Scientist: A histidine on one of the target's helices sits among several binder side chains. The target is a bacterial 4a-hydroxytetrahydrobiopterin dehydratase, and the binder is a nanobody, numbered sequentially along its chain.

Target: MTWQTTHNALEKNFTFENFAQAVAFVNHVAHIAETLNHHPDLFVHDYNHVRIRTTTHDQGGITQKDHDLADRIDRLSTDHRT

Starting nanobody: QVQLVESGGGSVQAGGSLRLSCAASGVTSRIGLMGWFRQAPGKQREFVAAIIIRDGVTYYADSVKGRFTITRDNAKNTMYLQMDSLKPEDTAVYYCNALVSRGEGRRALYWGQGTQVTVSS

The predicted pose of the binder on its target:
């Protein structure tokens, strides 16, 4: 799975075994975002799905800040090659 | 499956130190992140610290920066939380967790049972 470009943002979907796991993952992402001072949209939906969407609003689209955030989120997992 | 077992909790006076351990067993090769959350009575479970297995980068909640240190022993699949300069507000049940890739974009996040930390003034 890779980050997709949709409407001037990077977007990726993640699936967990249950709601509690999805929420815990969102908390990990939130702290990465705070460390980078760059905050994505985080959407927990359909019980165990998380959608993450990042863009740079004051620049009107995707910047290096969005790519840096996306890369850090991918490093949370060993599944970075797909 | 991954199993997580915490240890090292206990009671200390303010200003003291504790070291928590979280040992991972089972299918551990796909763990990408290990972390700590805590929950005080009547409060929501909150993030404390995490370490990225691949590159060793660490993240901390603002409330613990400079006082807590997260590390990992690669040989033992064990994560540690060194807690120094403890304050009464650090009193909580501490839970470790591990984020595991299940392949095909799927993830799982496993929790330990928790260990109690009590800091007396």
């Amino acid at each position: 799975m890779t980050w997709q470009t949709t409407h001037n943002a990077l977007e990726k979907n993640f699936t967990f075994e249950n709601f509690a796991q999805a929420v815990a993952f969102v908390n990990h992402v939130a702290h990465i975002a705070e460390t980078l001072n760059h905050h994505p949209d985080l959407f927990v939906h359909d019980y165990n799905h998380v959608r993450i969407r990042t863009t740079t609003h004051d620049q009107g689209g995707i910047t290096q800040k969005d790519h840096d955030l996306a890369d850090r989120i991918d490093r949370l997992s060993t599944d970075h090659r797909t | 499956q991954v199993q997580l077992v915490e240890s090292g909790g206990g009671s200390v006076q303010a200003g003291g130190s504790l070291r928590l351990s979280c040992a991972a067993s089972g299918v551990t090769s796909r763990i990408g992140l290990m972390g700590w959350f805590r929950q005080a009575p009547g409060k929501q479970r909150e993030f404390v610290a995490a370490i990225i297995i691949r590159d060793g980068v660490t993240y901390y909640a603002d409330s613990v920066k400079g006082r807590f240190t997260i590390t990992r022993d690669n040989a033992k699949n064990t994560m540690y939380l060194q807690m120094d300069s403890l304050k009464p507000e650090d009193t909580a049940v501490y839970y470790c967790n591990a984020l595991v890739s299940r392949g095909e974009g799927r993830r799982a996040l496993y929790w330990g049972q928790g260990t109690q930390v009590t800091v007396s003034s």

Colleague: That is target His28, met by the binder's Leu33, Phe37, Phe47 and Asn97. All structures and binding effects here are computed, not measured, and may be mistaken.

Scientist: How does R106L, in CDR3, look for binding?

Colleague: Poor; predicted binding deteriorates. Binder Arg106 only grazes target Thr15, and the mutant has no reliable pose, so the contacts don't explain the loss.

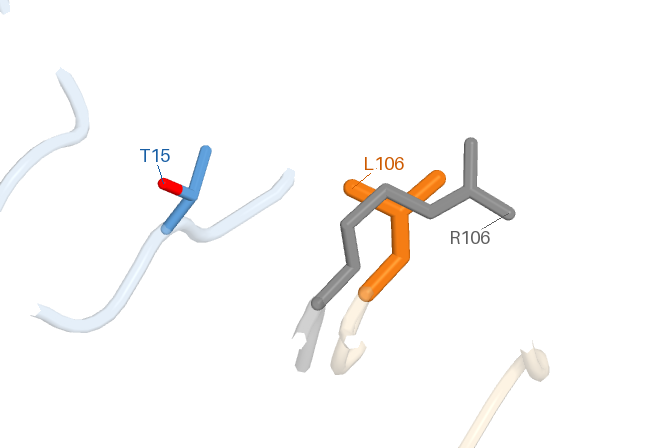
R106L near target Thr15, with the old side chain gray, the new one orange and target residues blue. Throughout, dashed lines are the polar contacts of just the one model drawn; the text goes by what most predictions agree on, which may be fewer bonds.

Scientist: Evaluate L109Y, also in CDR3, against the parent.

Colleague: It probably outperforms the parent, and takes its place. Leucine packs against target Gln21 and Ala24, with a backbone hydrogen bond to Gln21. Tyrosine keeps all that, reaches Phe16, Phe25 and His28, and hydrogen-bonds to His28 and the Phe25 backbone. Binder Asn97 loses its bond to His28, and binder Trp111 leaves Ala24, but a ring with a polar tip seems to more than compensate.

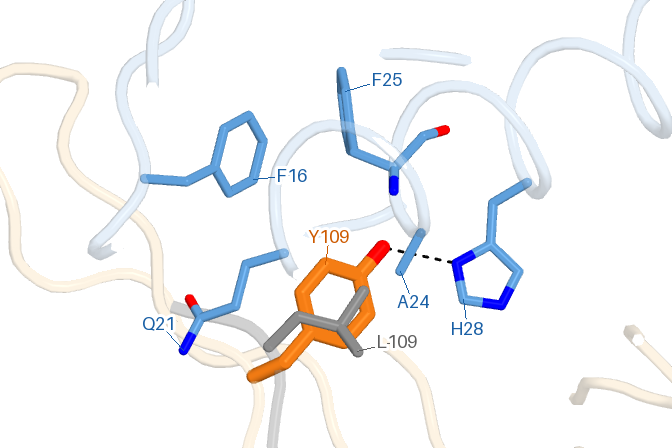
L109Y with target Phe16, Gln21, Ala24, Phe25 and His28.

Scientist: True or false: G32I, in CDR1, changes binding very little.

Colleague: False; predicted binding deteriorates sharply. Binder Gly32 lightly brushes the target from Arg75 to Thr78. The mutant's placement is uncertain, but a branched side chain may crowd that stretch or strain the binder's loop.

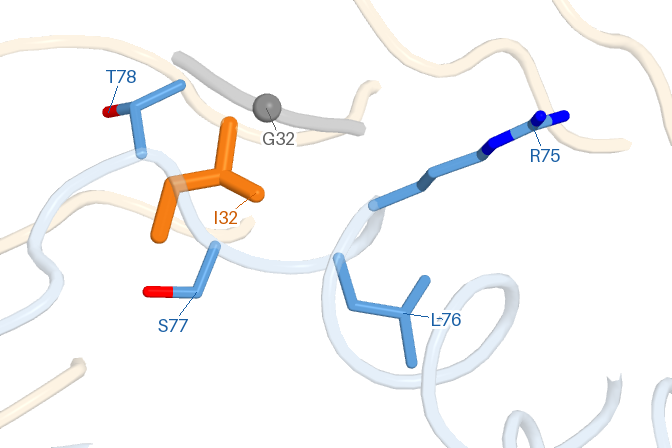
G32I beside target Arg75, Leu76, Ser77 and Thr78.

Scientist: What about A108Q in CDR3?

Colleague: Unremarkable, with predicted binding about unchanged, so alanine stays. Alanine packs against target Glu17. Glutamine hydrogen-bonds to it instead, while binder Arg102 loses its salt bridge to that glutamate. The gain and loss may cancel.

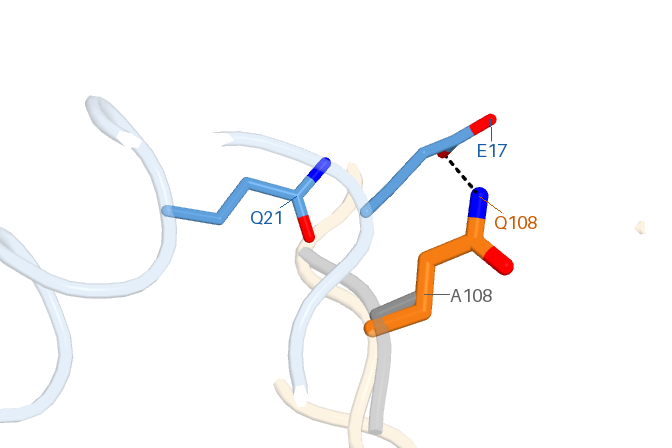
A108Q with target Glu17 and Gln21.

Scientist: How does I52Y, in CDR2, compare with the parent?

Colleague: It probably underperforms. Binder Ile52 rests against target Arg75 and Leu76. Tyrosine yields no dependable pose; perhaps its ring is too bulky for that spot.

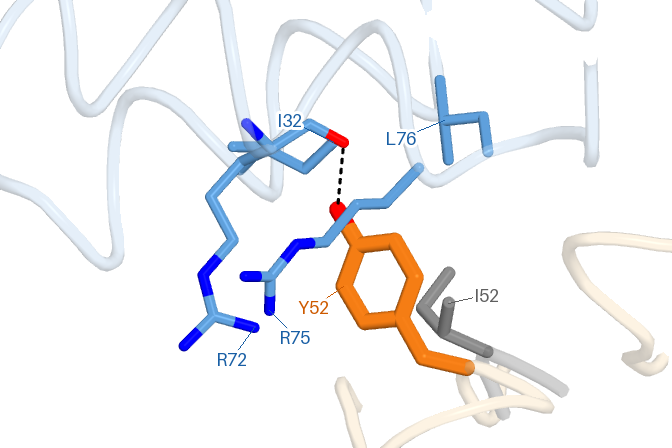
I52Y among target Ile32, Arg72, Arg75 and Leu76.

Scientist: True or false: R30T, in CDR1, makes little difference.

Colleague: False; binding is predicted to weaken. Binder Arg30 makes only glancing contact with target Thr78, and the mutant cannot be placed with confidence. That contact hardly accounts for the drop.

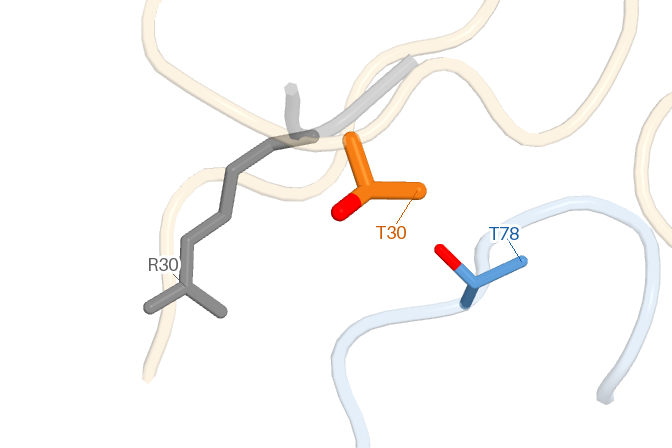
R30T near target Thr78.

Scientist: How does L99Y look, back in CDR3?

Colleague: Very poor; predicted binding falls steeply. Binder Leu99 nestles against target Phe25, Leu76 and Ser77. The mutant's pose is unresolved, but this largely greasy recess may lack room for a ring and its hydroxyl.

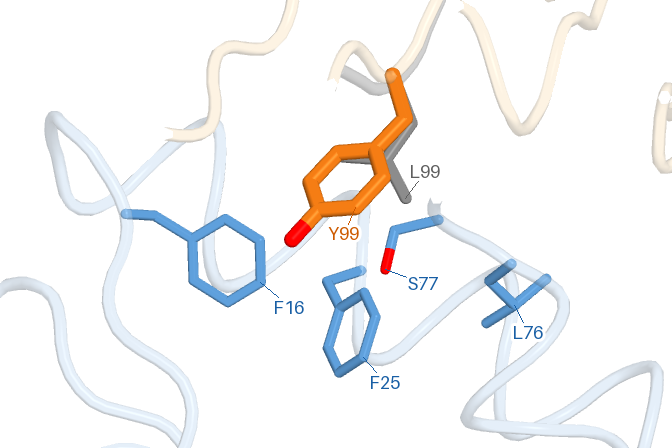
L99Y laid onto the parent's pose, with target Phe16, Phe25, Leu76 and Ser77.

Scientist: Weigh L33N, in CDR1, against the parent.

Colleague: It probably does far worse. Binder Leu33 lies against target His28. No trustworthy pose emerges for asparagine, which is similar in size but polar, so I infer that this position needs nonpolar packing.

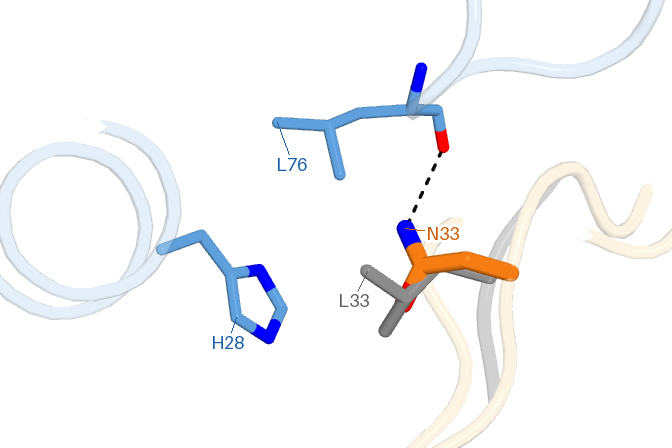
L33N with target His28 and Leu76.

Scientist: True or false: Y109T leaves binding much as it is.

Colleague: False; the predicted loss is large. Binder Tyr109 spans target Phe16, Gln21, Ala24, Phe25 and His28. The mutant's geometry is doubtful, but threonine is presumably too short to fill that space or deliver its hydroxyl to His28.

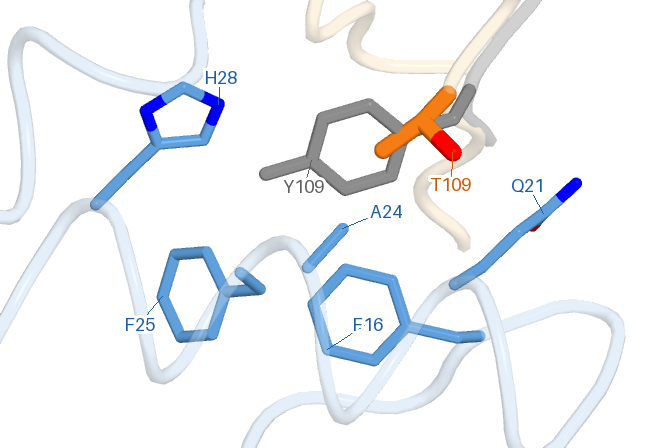
Y109T with target Phe16, Gln21, Ala24, Phe25 and His28.

Scientist: What is the outlook for N97I, at the base of CDR3?

Colleague: Unfavorable; modelled binding declines. In this parent, binder Asn97 only skims target His28, and isoleucine gives no credible pose. The contacts leave the reason open.

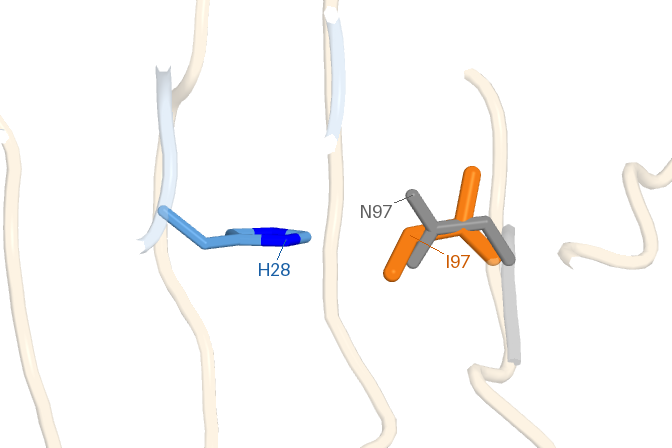
N97I beside target His28.

Scientist: Evaluate I31N, in CDR1.

Colleague: It probably falls far short of the parent. Binder Ile31 scarcely meets target Thr78, and the mutant has no convincing placement. Isoleucine might support the loop's shape, but the contacts cannot show that.

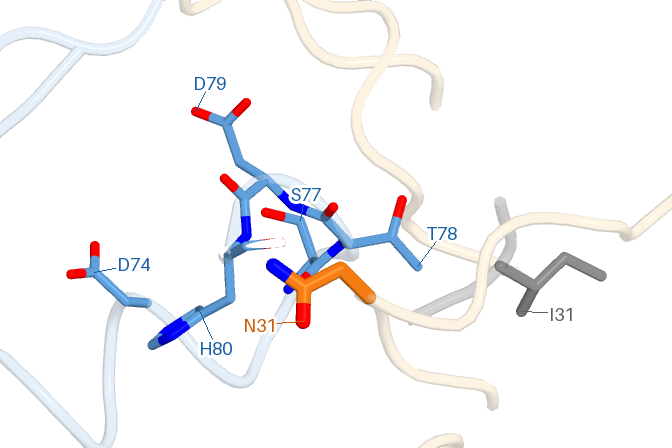
I31N laid onto the parent's pose, with target Asp74, Ser77, Thr78, Asp79 and His80.

Scientist: True or false: G105D, in CDR3, has little effect.

Colleague: False; predicted binding improves greatly, and this mutant becomes the parent, carrying Tyr109 along. Glycine makes a backbone-to-backbone hydrogen bond with target Thr15. Aspartate keeps it and adds another hydrogen bond to Thr15, while binder Leu33 gains a backbone bond with target Leu76. The added polar grip may steady CDR3 along the target's strand.

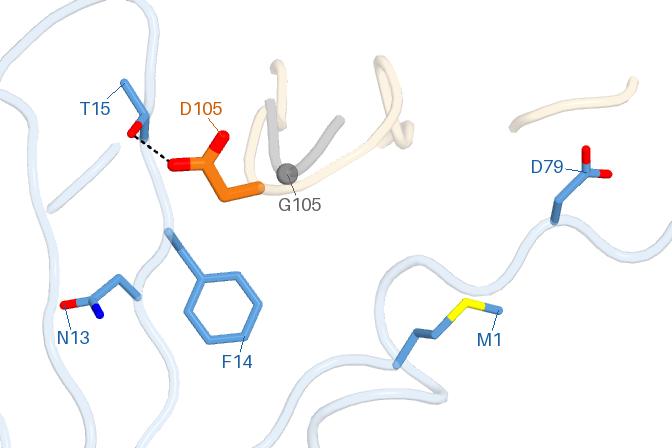
G105D with target Met1, Asn13, Phe14, Thr15 and Asp79.

Scientist: How does nearby R107L look?

Colleague: Promising; predicted binding improves, making this the new parent. Arginine packs against target Phe14, Phe16 and Ser77 and hydrogen-bonds to Ser77, but sits near the like charge of Lys12. Leucine keeps the backbone bond to Thr15 and packs against Phe14, Phe16 and Phe25. Binder Ser101 now bonds to target Ser77 and Thr78, though several contacts with Leu76 go. Better hydrophobic fit and relief from repulsion plausibly both help.

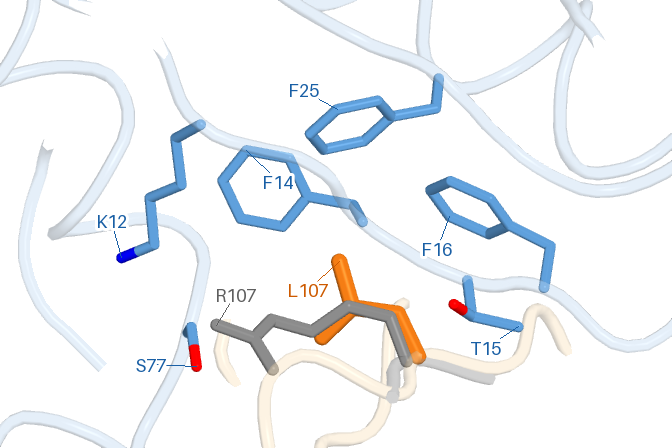
R107L with target Lys12, Phe14, Thr15, Phe16, Phe25 and Ser77.

Scientist: How does R30Q measure up to this parent?

Colleague: It probably matches it, and arginine stays. Binder Arg30 now forms a salt bridge with target Asp79, whereas glutamine hydrogen-bonds to Thr78. A long, neutral polar side chain apparently serves about as well.

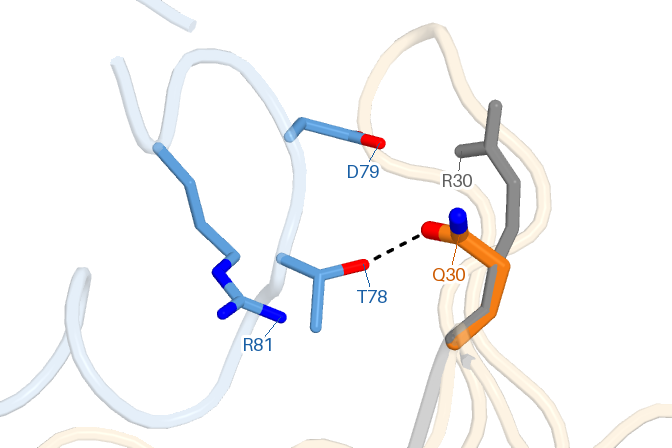
R30Q with target Thr78, Asp79 and Arg81.

Scientist: True or false: the reversion Y109L now changes little.

Colleague: False; computed binding deteriorates. Leucine retains target Gln21 and Ala24 but gives up Phe16, Phe25 and His28. Binder Asn97 recovers its bond to His28, and binder Ile52 and Leu99 return to target Leu76, evidently without making up for the tyrosine.

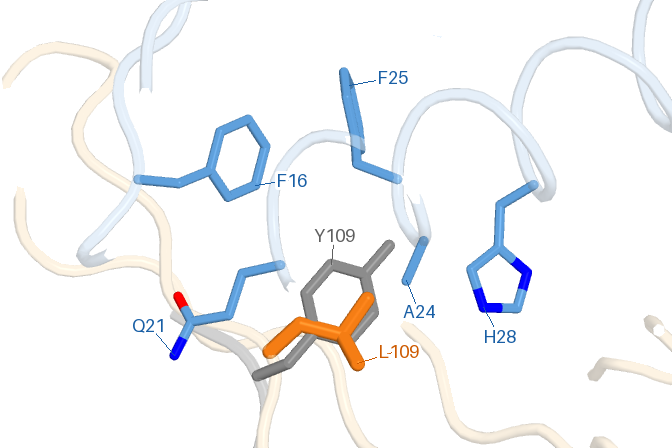
Y109L with target Phe16, Gln21, Ala24, Phe25 and His28.

Scientist: And how does R30S look?

Colleague: Poor; binding is expected to weaken. The salt bridge to target Asp79 disappears, and serine hardly reaches Thr78. Binder Asp105 also loses a backbone bond to Asp79. With threonine worse in an earlier parent and glutamine level, reach seems to matter more than charge.

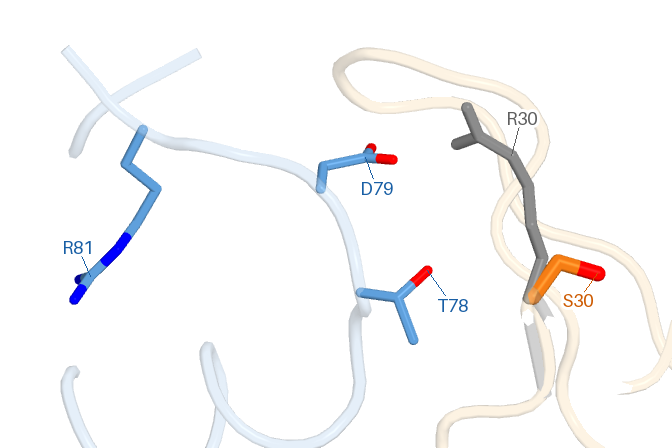
R30S with target Thr78, Asp79 and Arg81.

Scientist: Which design comes out best overall?

Colleague: The one carrying L109Y, G105D and R107L. Its modelled interface is confident, and it is predicted to bind far better than the start.

Final nanobody: QVQLVESGGGSVQAGGSLRLSCAASGVTSRIGLMGWFRQAPGKQREFVAAIIIRDGVTYYADSVKGRFTITRDNAKNTMYLQMDSLKPEDTAVYYCNALVSRGEDRLAYYWGQGTQVTVSS

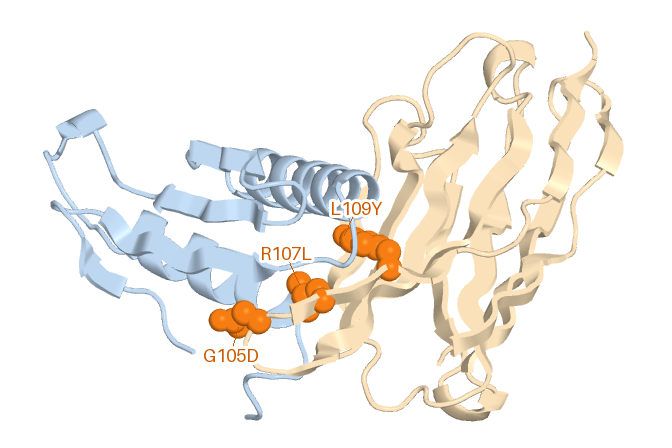
The final complex, with the target pale blue, the binder pale orange and side chains that differ from the start as orange spheres.

Scientist: So what does this target want from a binder?

Colleague: The predictions favor a CDR3 that covers the target's phenylalanines and pairs with its Thr15 backbone. That means tyrosine at binder position 109, reaching target His28; leucine at 107, against Phe14, Phe16 and Phe25; and aspartate at 105, which in the final model also forms a salt bridge with target Lys12.

Around that core, they favor keeping the binder's aliphatic Ile31, Leu33, Ile52 and Leu99, along with Gly32, Asn97, Arg106 and a long polar side chain at 30. Binder Phe37, Phe47 and Tyr59 add packing, and Asp55 and Arg102 add salt bridges, though no mutant tests them. The changes to avoid are tyrosine at 52 or 99, bulk at 32, asparagine at 31 or 33, shorter side chains at 109, serine or threonine at 30, and a return to positive charge at 107.